The target is a JAB domain-containing protein from Janthinobacterium.

Target sequence: MWQMPSQKIYVLFQASVLETFDVYRQNSRTATEAGGVLLGHVRGEHLEVIQATPPLAGDVRHRMQYERNDPAHQTIADLMWRQSDGETRYLGEWHTHPEDRPSPSRVDMNGWTHRALARQDGRATLAVIVGRVGLYVSLVDGAGETALFLECQSS

Starting minibinder sequence: LRIIIVVASNKPPSEELKEAFKKEGKEFLERKMKEKGITEEELKDKLFEWVDKFLEERGYDDDN

The two are predicted to dock like this:
């Protein structure tokens, strides 16, 4: 059963994850949406994201649509889990939007909720939308969504 | 090394708080990343400690 975190959950994104987001950010009018899964560590109530899978050939990508269809996303997650003896695990998912400061569409929310309800481990799913300027970051479970509001980064 | 820290809350912060956190957090990170001898694990610990203090000082701390 999902329970609201202690209300001070911190999510830390490693440089490689931010680099992947930068590669696929929709900075042109013709850029298609991209996405993948987020992998990393659970540290108490906090999350450290260390890897984002890139969009893969089996995925559906249009300017305003991304569907993670390629089974290799799961294969990558399984490999990282095995190679780390279970320390590196699935944390959630990411995709891009063509606007500067994204917010989830109804389709985004429906998909996140559906996948959160399917989880057996009781953990909320980290959901990230990469806009042209900023990120939308949230934790989603069967009860709803908690958006993460405060962000900072080094240069 | 680039690090983004994002804080979960049930209470949406004011725009003033968001701007303060962004500005002061960036300054903190840049200062700490320049310190000789600091390890990545120490940086993370100091960052989390800083965030806790930042929120407490502004009364943004959620109920315990």
């Amino acid at each position: 059963m999902w329970q609201m975190p202690s209300q001070k959950i911190y999510v830390l994104f490693q440089a490689s994850v931010l680099e992947t987001f930068d590669v696929y950010r929709q900075n042109s009018r013709t850029a298609t949406e991209a996405g993948g899964v987020l992998l990393g560590h659970v540290r108490g109530e906090h999350l450290e994201v260390i890897q984002a899978t890139p969009p893969l050939a089996g995925d559906v990508r249009h300017r305003m649509q991304y569907e993670r269809n390629d089974p290799a996303h799961q294969t990558i997650a399984d490999l990282m889990w095995r190679q780390s003896d279970g320390e590196t695990r699935y944390l959630g998912e990411w995709h891009t939007h063509p606007e500067d400061r994204p917010s989830p569409s109804r389709v985004d929310m429906n998909g996140w909720t559906h996948r959160a309800l399917a989880r057996q481990d009781g953990r909320a799913t980290l959901a990230v939308i990469v806009g042209r300027v900023g990120l939308y970051v949230s934790l989603v479970d069967g009860a709803g969504e908690t958006a993460l509001f405060l962000e900072c980064q080094s240069s | 090394l680039r690090i983004i820290i994002v804080v979960a809350s049930n209470k949406p912060p004011s725009e003033e708080l968001k701007e303060a956190f962004k500005k002061e957090g960036k300054e903190f990170l840049e200062r700490k990343m320049k310190e000789k001898g600091i390890t990545e694990e120490e940086l993370k610990d100091k960052l989390f400690e800083w965030v806790d203090k930042f929120l407490e000082e502004r009364g943004y701390d959620d109920d315990n």

All the structures and outcomes described here are computed predictions, and none has been measured in an experiment.

## Variant 1: S9G

S9G leaves predicted binding essentially unchanged. Ser9, at the end of the binder's strand, only grazes the target's Gln7, Thr146, Ala147 and Phe149. Glycine keeps no stable contact, and the neighbouring Asn10 loses the target's Met4. These peripheral contacts seem to count for little here, and the starting design remains the baseline.

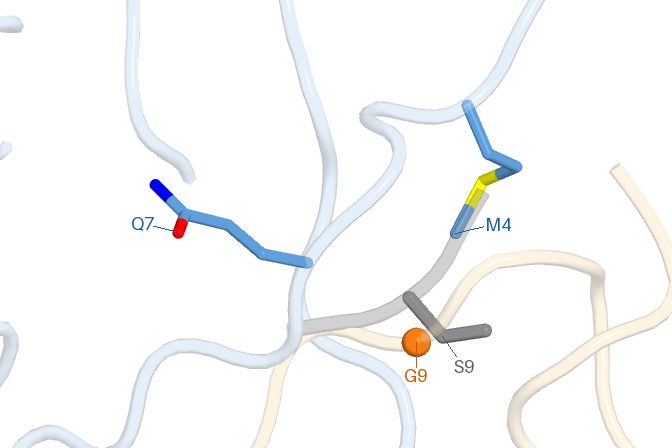
S9G near the target's Met4 and Gln7, with the old side chain in gray, the new one in orange and target residues in blue. Here and below, any dashes link polar atoms that lie close in one sampled model; the text follows the consensus of the predictions, so the two can differ.

## Variant 2: K11E

With K11E, the modelled interface is about as good as before. Lysine and glutamate alike just brush the target's Phe149 from the loop after the binder's strand, so the reversed charge finds no partner. Binder Asn10 loses the target's Met4, and binder Asp61 its salt bridge to Lys8, at no evident cost. The baseline stays.

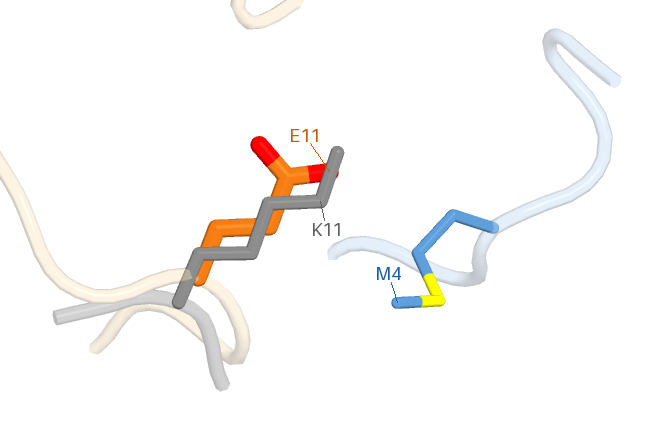
K11E, shown with the target's Met4.

## Variant 3: I4Y

I4Y makes predicted binding stronger. Ile4, in the binder's strand, hydrogen-bonds through its backbone to the target's Phe13 and rests against Phe13, Leu18 and Gln153. Tyrosine keeps all of this, reaches on to Leu135 and Glu151, and forms a hydrogen bond with Glu151. A long ring with a polar tip probably suits this hydrophobic patch with an acid at its rim.

Elsewhere, binder Tyr60 gains contact with the target's Lys8, while binder Val7 loses a backbone hydrogen bond to Phe149. This variant becomes the baseline.

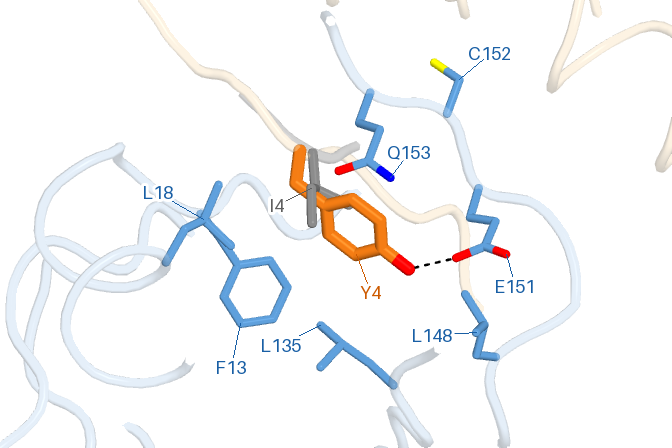
I4Y among the target's Phe13, Leu18, Leu135, Glu151 and Gln153.

## Variant 4: Y60H

The Y60H variant is expected to be a weaker binder. Tyr60, in the binder's C-terminal loop, lies against the target's Lys8. Histidine holds no lasting contact, and the salt bridge from binder Asp61 to Lys8 also goes. The smaller, more polar ring may be a poorer surface for the lysine, a loss that new contacts from binder Val7, Ala8 and Pro12 do not offset. Tyr60 is kept.

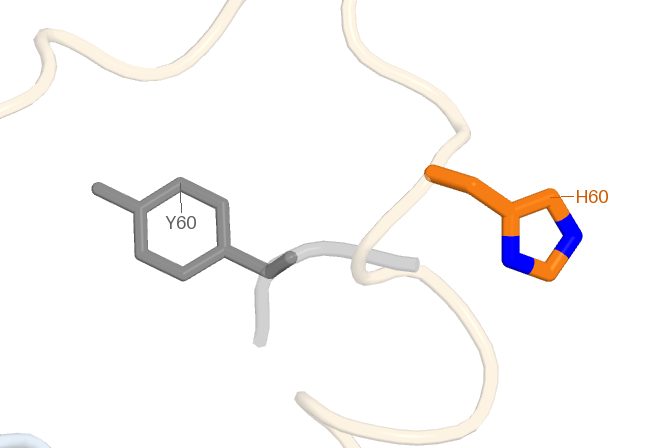
Y60H, with the old binder superposed on the new pose and no target residue near enough to draw.

## Variant 5: I3Y and G25Q

When I3Y and G25Q are combined, the modelled interface deteriorates sharply. Ile3, just before the binder's strand, touches the target's Leu12 and hydrogen-bonds through its backbone to Ser154. Tyrosine keeps Leu12 but loses the bonds to Ser154. In the binder's first helix, Gly25 lightly touches the target's Cys152, whereas glutamine has no consistent partner.

Further along that helix, Leu29 and Met33 lose the target's Gln153 and Ser154, respectively. Added bulk may loosen the hold on the target's C-terminal segment, but either mutation could be responsible. Neither is kept.

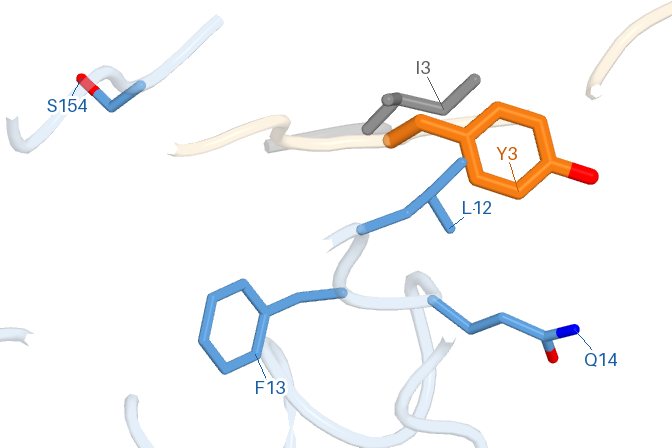
I3Y beside the target's Leu12, Phe13, Gln14 and Ser154.

## Variant 6: I5V

Predicted binding is weaker with I5V. Ile5, in the binder's strand, leans on the target's Tyr10 and makes a backbone hydrogen bond with Cys152. Valine, one carbon shorter, only skims these residues and their neighbours. Binder Ile3 also loses its bonds to the target's Ser154, and binder Leu17 its contact with Leu150. The extra carbon seems to help seat the strand, and Ile5 stays.

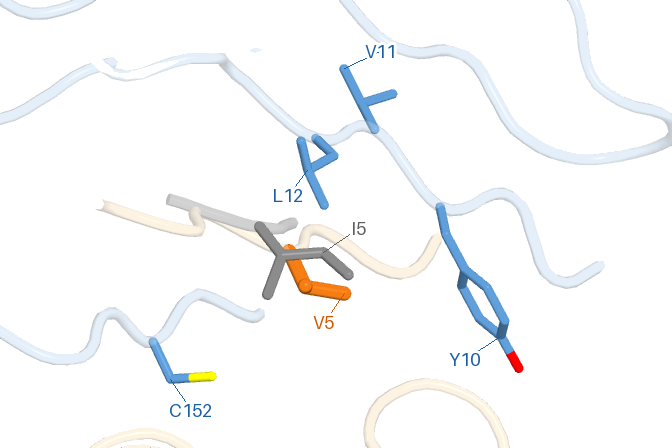
I5V with the target's Tyr10, Val11, Leu12 and Cys152.

## Variant 7: V7T and F21E

V7T with F21E is expected to be a much weaker binder. In the baseline, Val7 of the binder's strand contacts the target's Tyr10 and Leu150 and pairs with the Leu150 backbone. Phe21, from the first helix, covers the target's Leu150, Glu151 and Cys152.

The variant cannot be placed reliably on the target, so there are no new contacts to read. Both mutations bring polar groups to the hydrophobic surroundings of Leu150, a plausible cause, though their effects cannot be separated. Both are dropped.

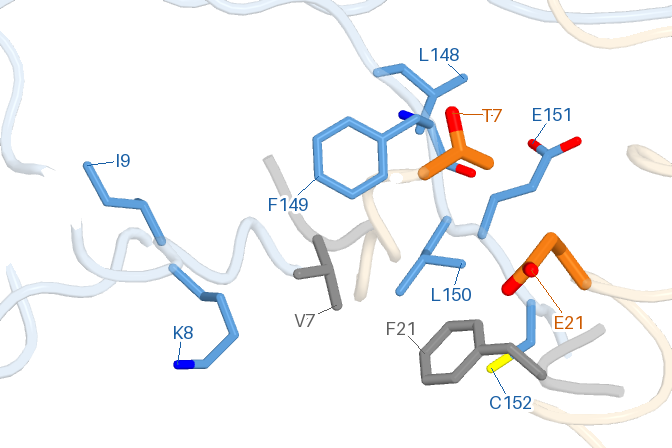
V7T and F21E overlaid on the earlier design's pose, near the target's Lys8, Leu150, Glu151 and Cys152.

## Variant 8: F21W

F21W on its own greatly weakens predicted binding. Where binder Phe21 lies over the target's Leu150 to Cys152, tryptophan yields no trustworthy arrangement of the complex. Aromatic character is evidently not enough, and the larger ring may not fit between the binder's helix and the target's strand. The baseline keeps Phe21.

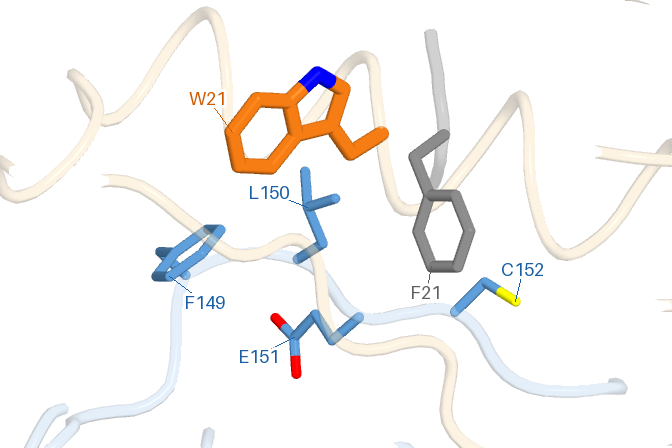
F21W superposed on the earlier design's pose, beside the target's Leu150, Glu151 and Cys152.

## Variant 9: S9G

S9G is now made on the baseline carrying Tyr4, and the modelled interface deteriorates. Binder Ser9 makes glancing contact with the target's Thr146 and Ala147, and glycine only with Thr146. So small a difference does not explain the result. Since the same mutation is neutral in the starting design, its effect appears to depend on the background. Serine is retained.

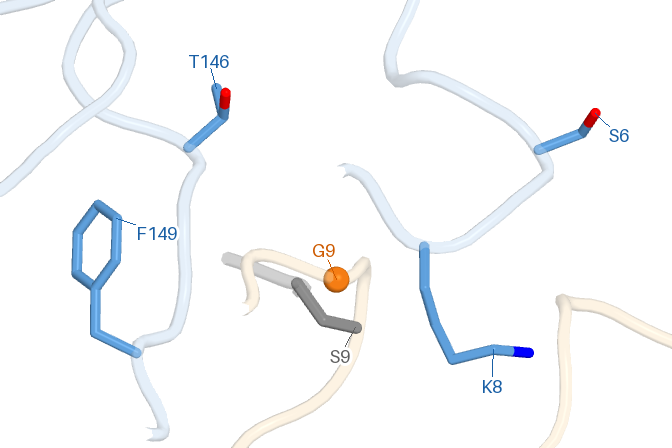
S9G near the target's Ser6, Lys8, Thr146 and Phe149.

## Variant 10: A8I

With A8I, the modelled interface improves. Ala8, in the binder's strand, offers only backbone pairing with the target's Ile9. Isoleucine preserves this and extends to the target's Ser138, Leu139, Thr146 and Ala147. It probably fills space that alanine leaves empty, and its branched side chain is well suited to a strand.

Binder Val6 also gains the target's Phe13 and binder Glu41 a hydrogen bond with Arg43, although binder Tyr60 slips off Lys8. A8I joins I4Y in the baseline.

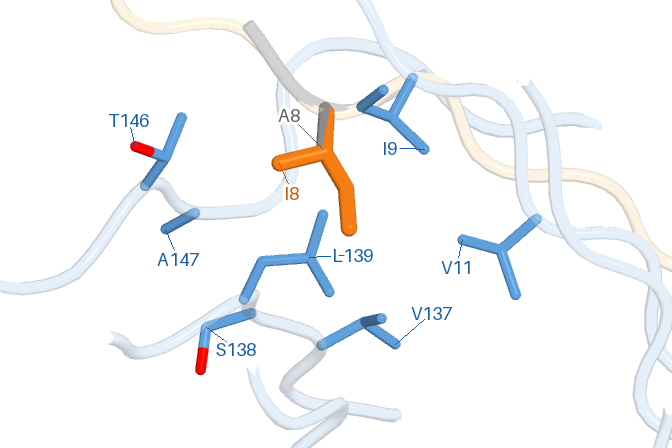
A8I among the target's Ile9, Ser138, Leu139, Thr146 and Ala147.

## Variant 11: L55E

Predicted binding is far weaker after L55E. Leu55, in the binder's second helix, sits against the target's Lys8 and Tyr10, and with glutamate the complex has no dependable pose. An acid next to a lysine can look attractive, but this position probably needs a nonpolar surface for the tyrosine ring and the lysine's hydrocarbon chain. Leu55 remains.

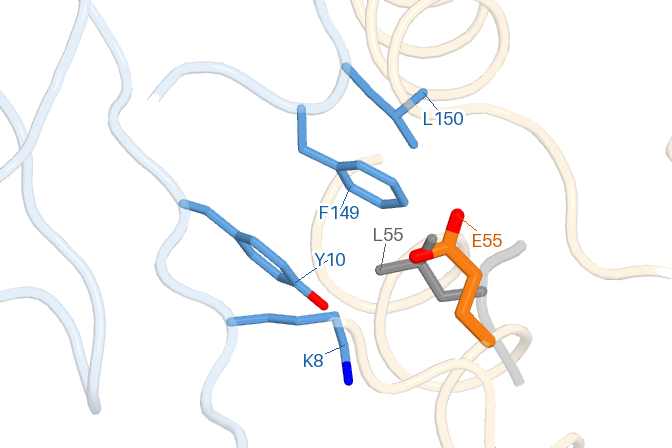
L55E overlaid on the earlier design's pose, with the target's Lys8 and Tyr10.

## Variant 12: F21D

The F21D variant is expected to bind much more weakly. It removes the binder's ring from the target's Leu150, Glu151 and Cys152, and no convincing complex emerges. Aspartate would cover little of this surface and bring a negative charge near Glu151. Taken with the tryptophan and glutamate variants, this suggests that both size and hydrophobicity matter at position 21. The baseline is unchanged.

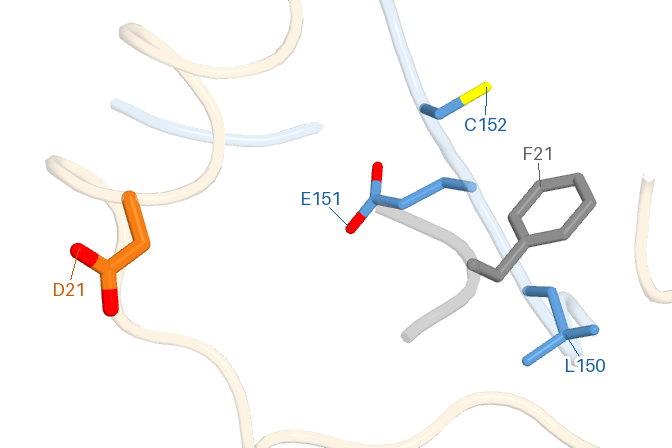
F21D superposed on the earlier design's pose, next to the target's Leu150, Glu151 and Cys152.

## Variant 13: S9K and E30Q

The modelled interface deteriorates markedly with S9K and E30Q together. Binder Ser9 now rests on the target's Phe149, whereas lysine contacts Gln7 instead. In the binder's first helix, Glu30 has only a faint contact with the target's Ser154, which glutamine does not sustain.

Binder Glu41 loses its bond to the target's Arg43, while binder Asp52 gains a salt bridge to Lys8. Lysine may be too long for the end of the strand, but the loss cannot be assigned to one mutation. Neither is carried forward.

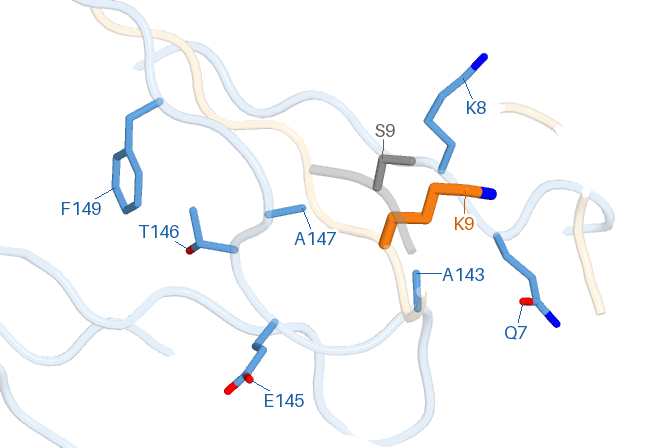
S9K with the target's Gln7, Lys8, Thr146 and Phe149.

## Variant 14: K11E and E40F

K11E together with E40F is expected to be a stronger binder. Binder Lys11 hardly reaches the target's Ser6 and Phe149, but glutamate hydrogen-bonds to Ser6, forms a salt bridge with Lys8 and lies against Phe149. In the binder's second helix, Glu40 has no regular partner, and phenylalanine settles against the target's Gln14.

The binder's Val7 and Ser9 also engage the target's Lys8, while some contacts with Ser138 and Arg43 are lost. Charge complementarity and added packing could both help. K11E alone is neutral in the starting design and E40F is never tested alone, so the credit belongs to the pair. Both enter the baseline.

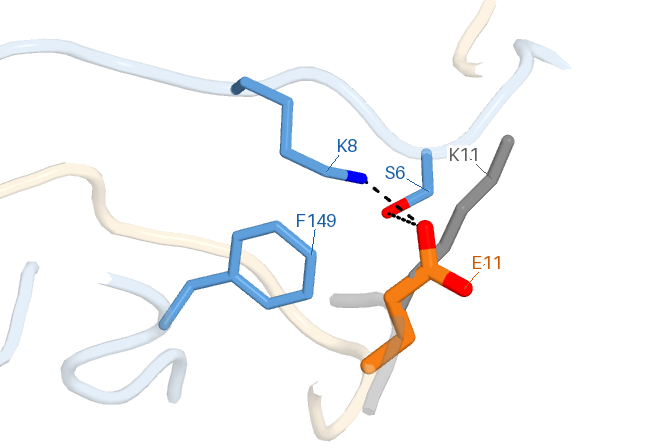
K11E beside the target's Ser6, Lys8 and Phe149.

## Variant 15: V7L

V7L makes predicted binding much weaker. Binder Val7 touches the target's Lys8, Tyr10, Phe149 and Leu150. Leucine retains the backbone bonds to Phe149 and Leu150, but its packing is reduced to Tyr10 and Leu150. The binder's Ser9 loses its hydrogen bond to the target's Lys8, and its Asp45 and Phe48 lose Arg43. Valine's compact, nonpolar shape seems to fit here, and the longer leucine may nudge the second helix aside. Val7 stays.

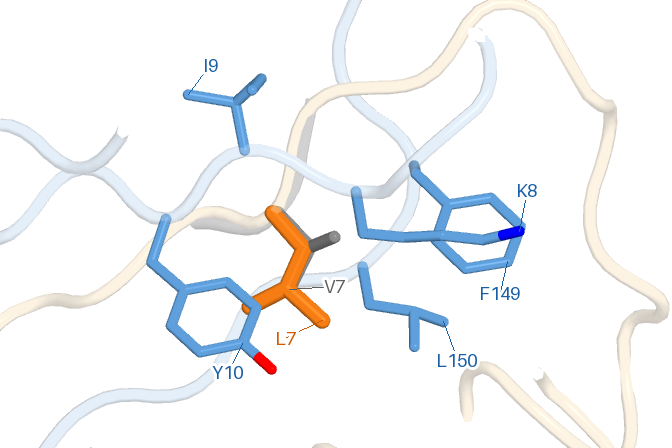
V7L among the target's Lys8, Tyr10, Phe149 and Leu150.

## Variant 16: K18R

K18R makes no appreciable difference to predicted binding. Lys18, in the binder's first helix, lies along the target's Leu150, while arginine touches Phe149 and Leu150 only lightly. The charge is conserved, and the looser contact appears to be tolerated. The baseline keeps lysine.

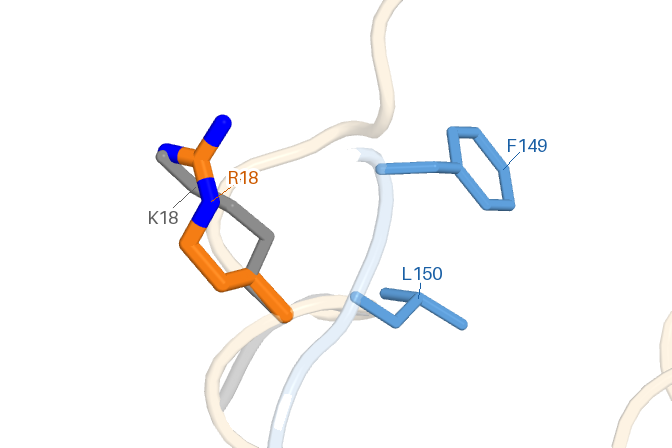
K18R near the target's Phe149 and Leu150.

## Variant 17: I8S

With I8S, the modelled interface deteriorates severely. In the baseline, binder Ile8 nestles among the target's Val11, Val137, Leu139, Thr146 and Ala147. Serine keeps the backbone pairing with Ile9, adds a hydrogen bond to that backbone and touches Leu148, but gives up isoleucine's packing. The binder's Val6 also loses packing against the target's Val11 and Phe13, and its Val7 against Phe149. As the comparison with alanine suggests, this site seems to need hydrophobic bulk, which a new hydrogen bond does not replace. Ile8 is retained.

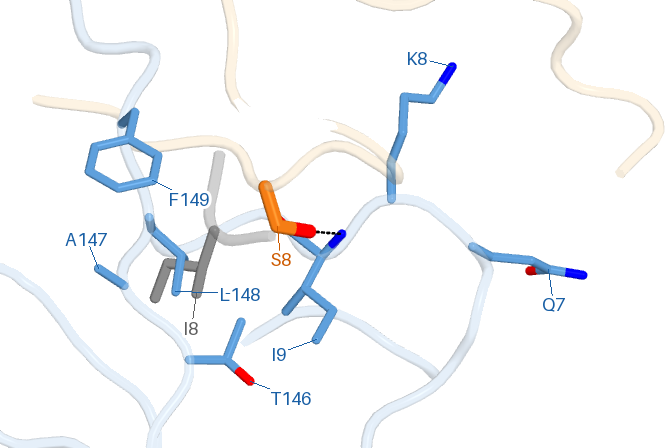
I8S with the target's Ile9, Thr146, Ala147 and Leu148.

## The final design

The best design overall is variant 14, carrying I4Y, A8I, K11E and E40F. Its interface is modelled with confidence, and its predicted binding is far stronger than that of the starting design.

Final sequence: LRIYIVVISNEPPSEELKEAFKKEGKEFLERKMKEKGITFEELKDKLFEWVDKFLEERGYDDDN

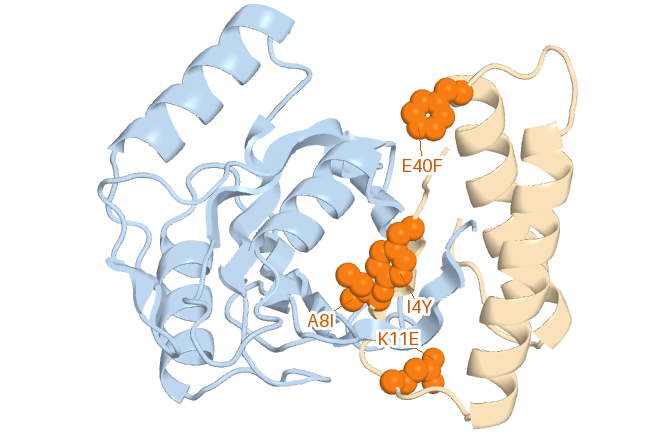
The final complex, with the target in pale blue, the binder in pale orange and the side chains that differ from the start as orange spheres.

## What this target wants

The predictions favor a binder strand that pairs with the target on both edges, along Ile9 to Phe13 on one side and Ala147 to Cys152 on the other. On that strand, they favor tyrosine at position 4, which covers the target's Phe13, Leu18 and Leu135 and bonds to Glu151. They also favor isoleucine at 5, compact valine at 7, and isoleucine at 8 to fill the site by the target's Val137 and Leu139. Serine is the safest choice tested at 9.

Around the strand, the preferred binder residues are Phe21 over the target's Leu150 to Cys152, Leu55 against Tyr10 and Lys8, and Tyr60 by Lys8. Glu11, paired with the target's Lys8, and Phe40, against Gln14, are favored as a combination. Binder position 18 accepts lysine or arginine.

The predictions argue against acids at binder positions 21 and 55, smaller side chains at 5, 8 and 60, and the paired mutations I3Y with G25Q and S9K with E30Q. Extra bulk is favored at 4 and 8, where there seems to be room for it, but should be avoided at 7 and 21, where even a chemically similar replacement greatly weakens predicted binding.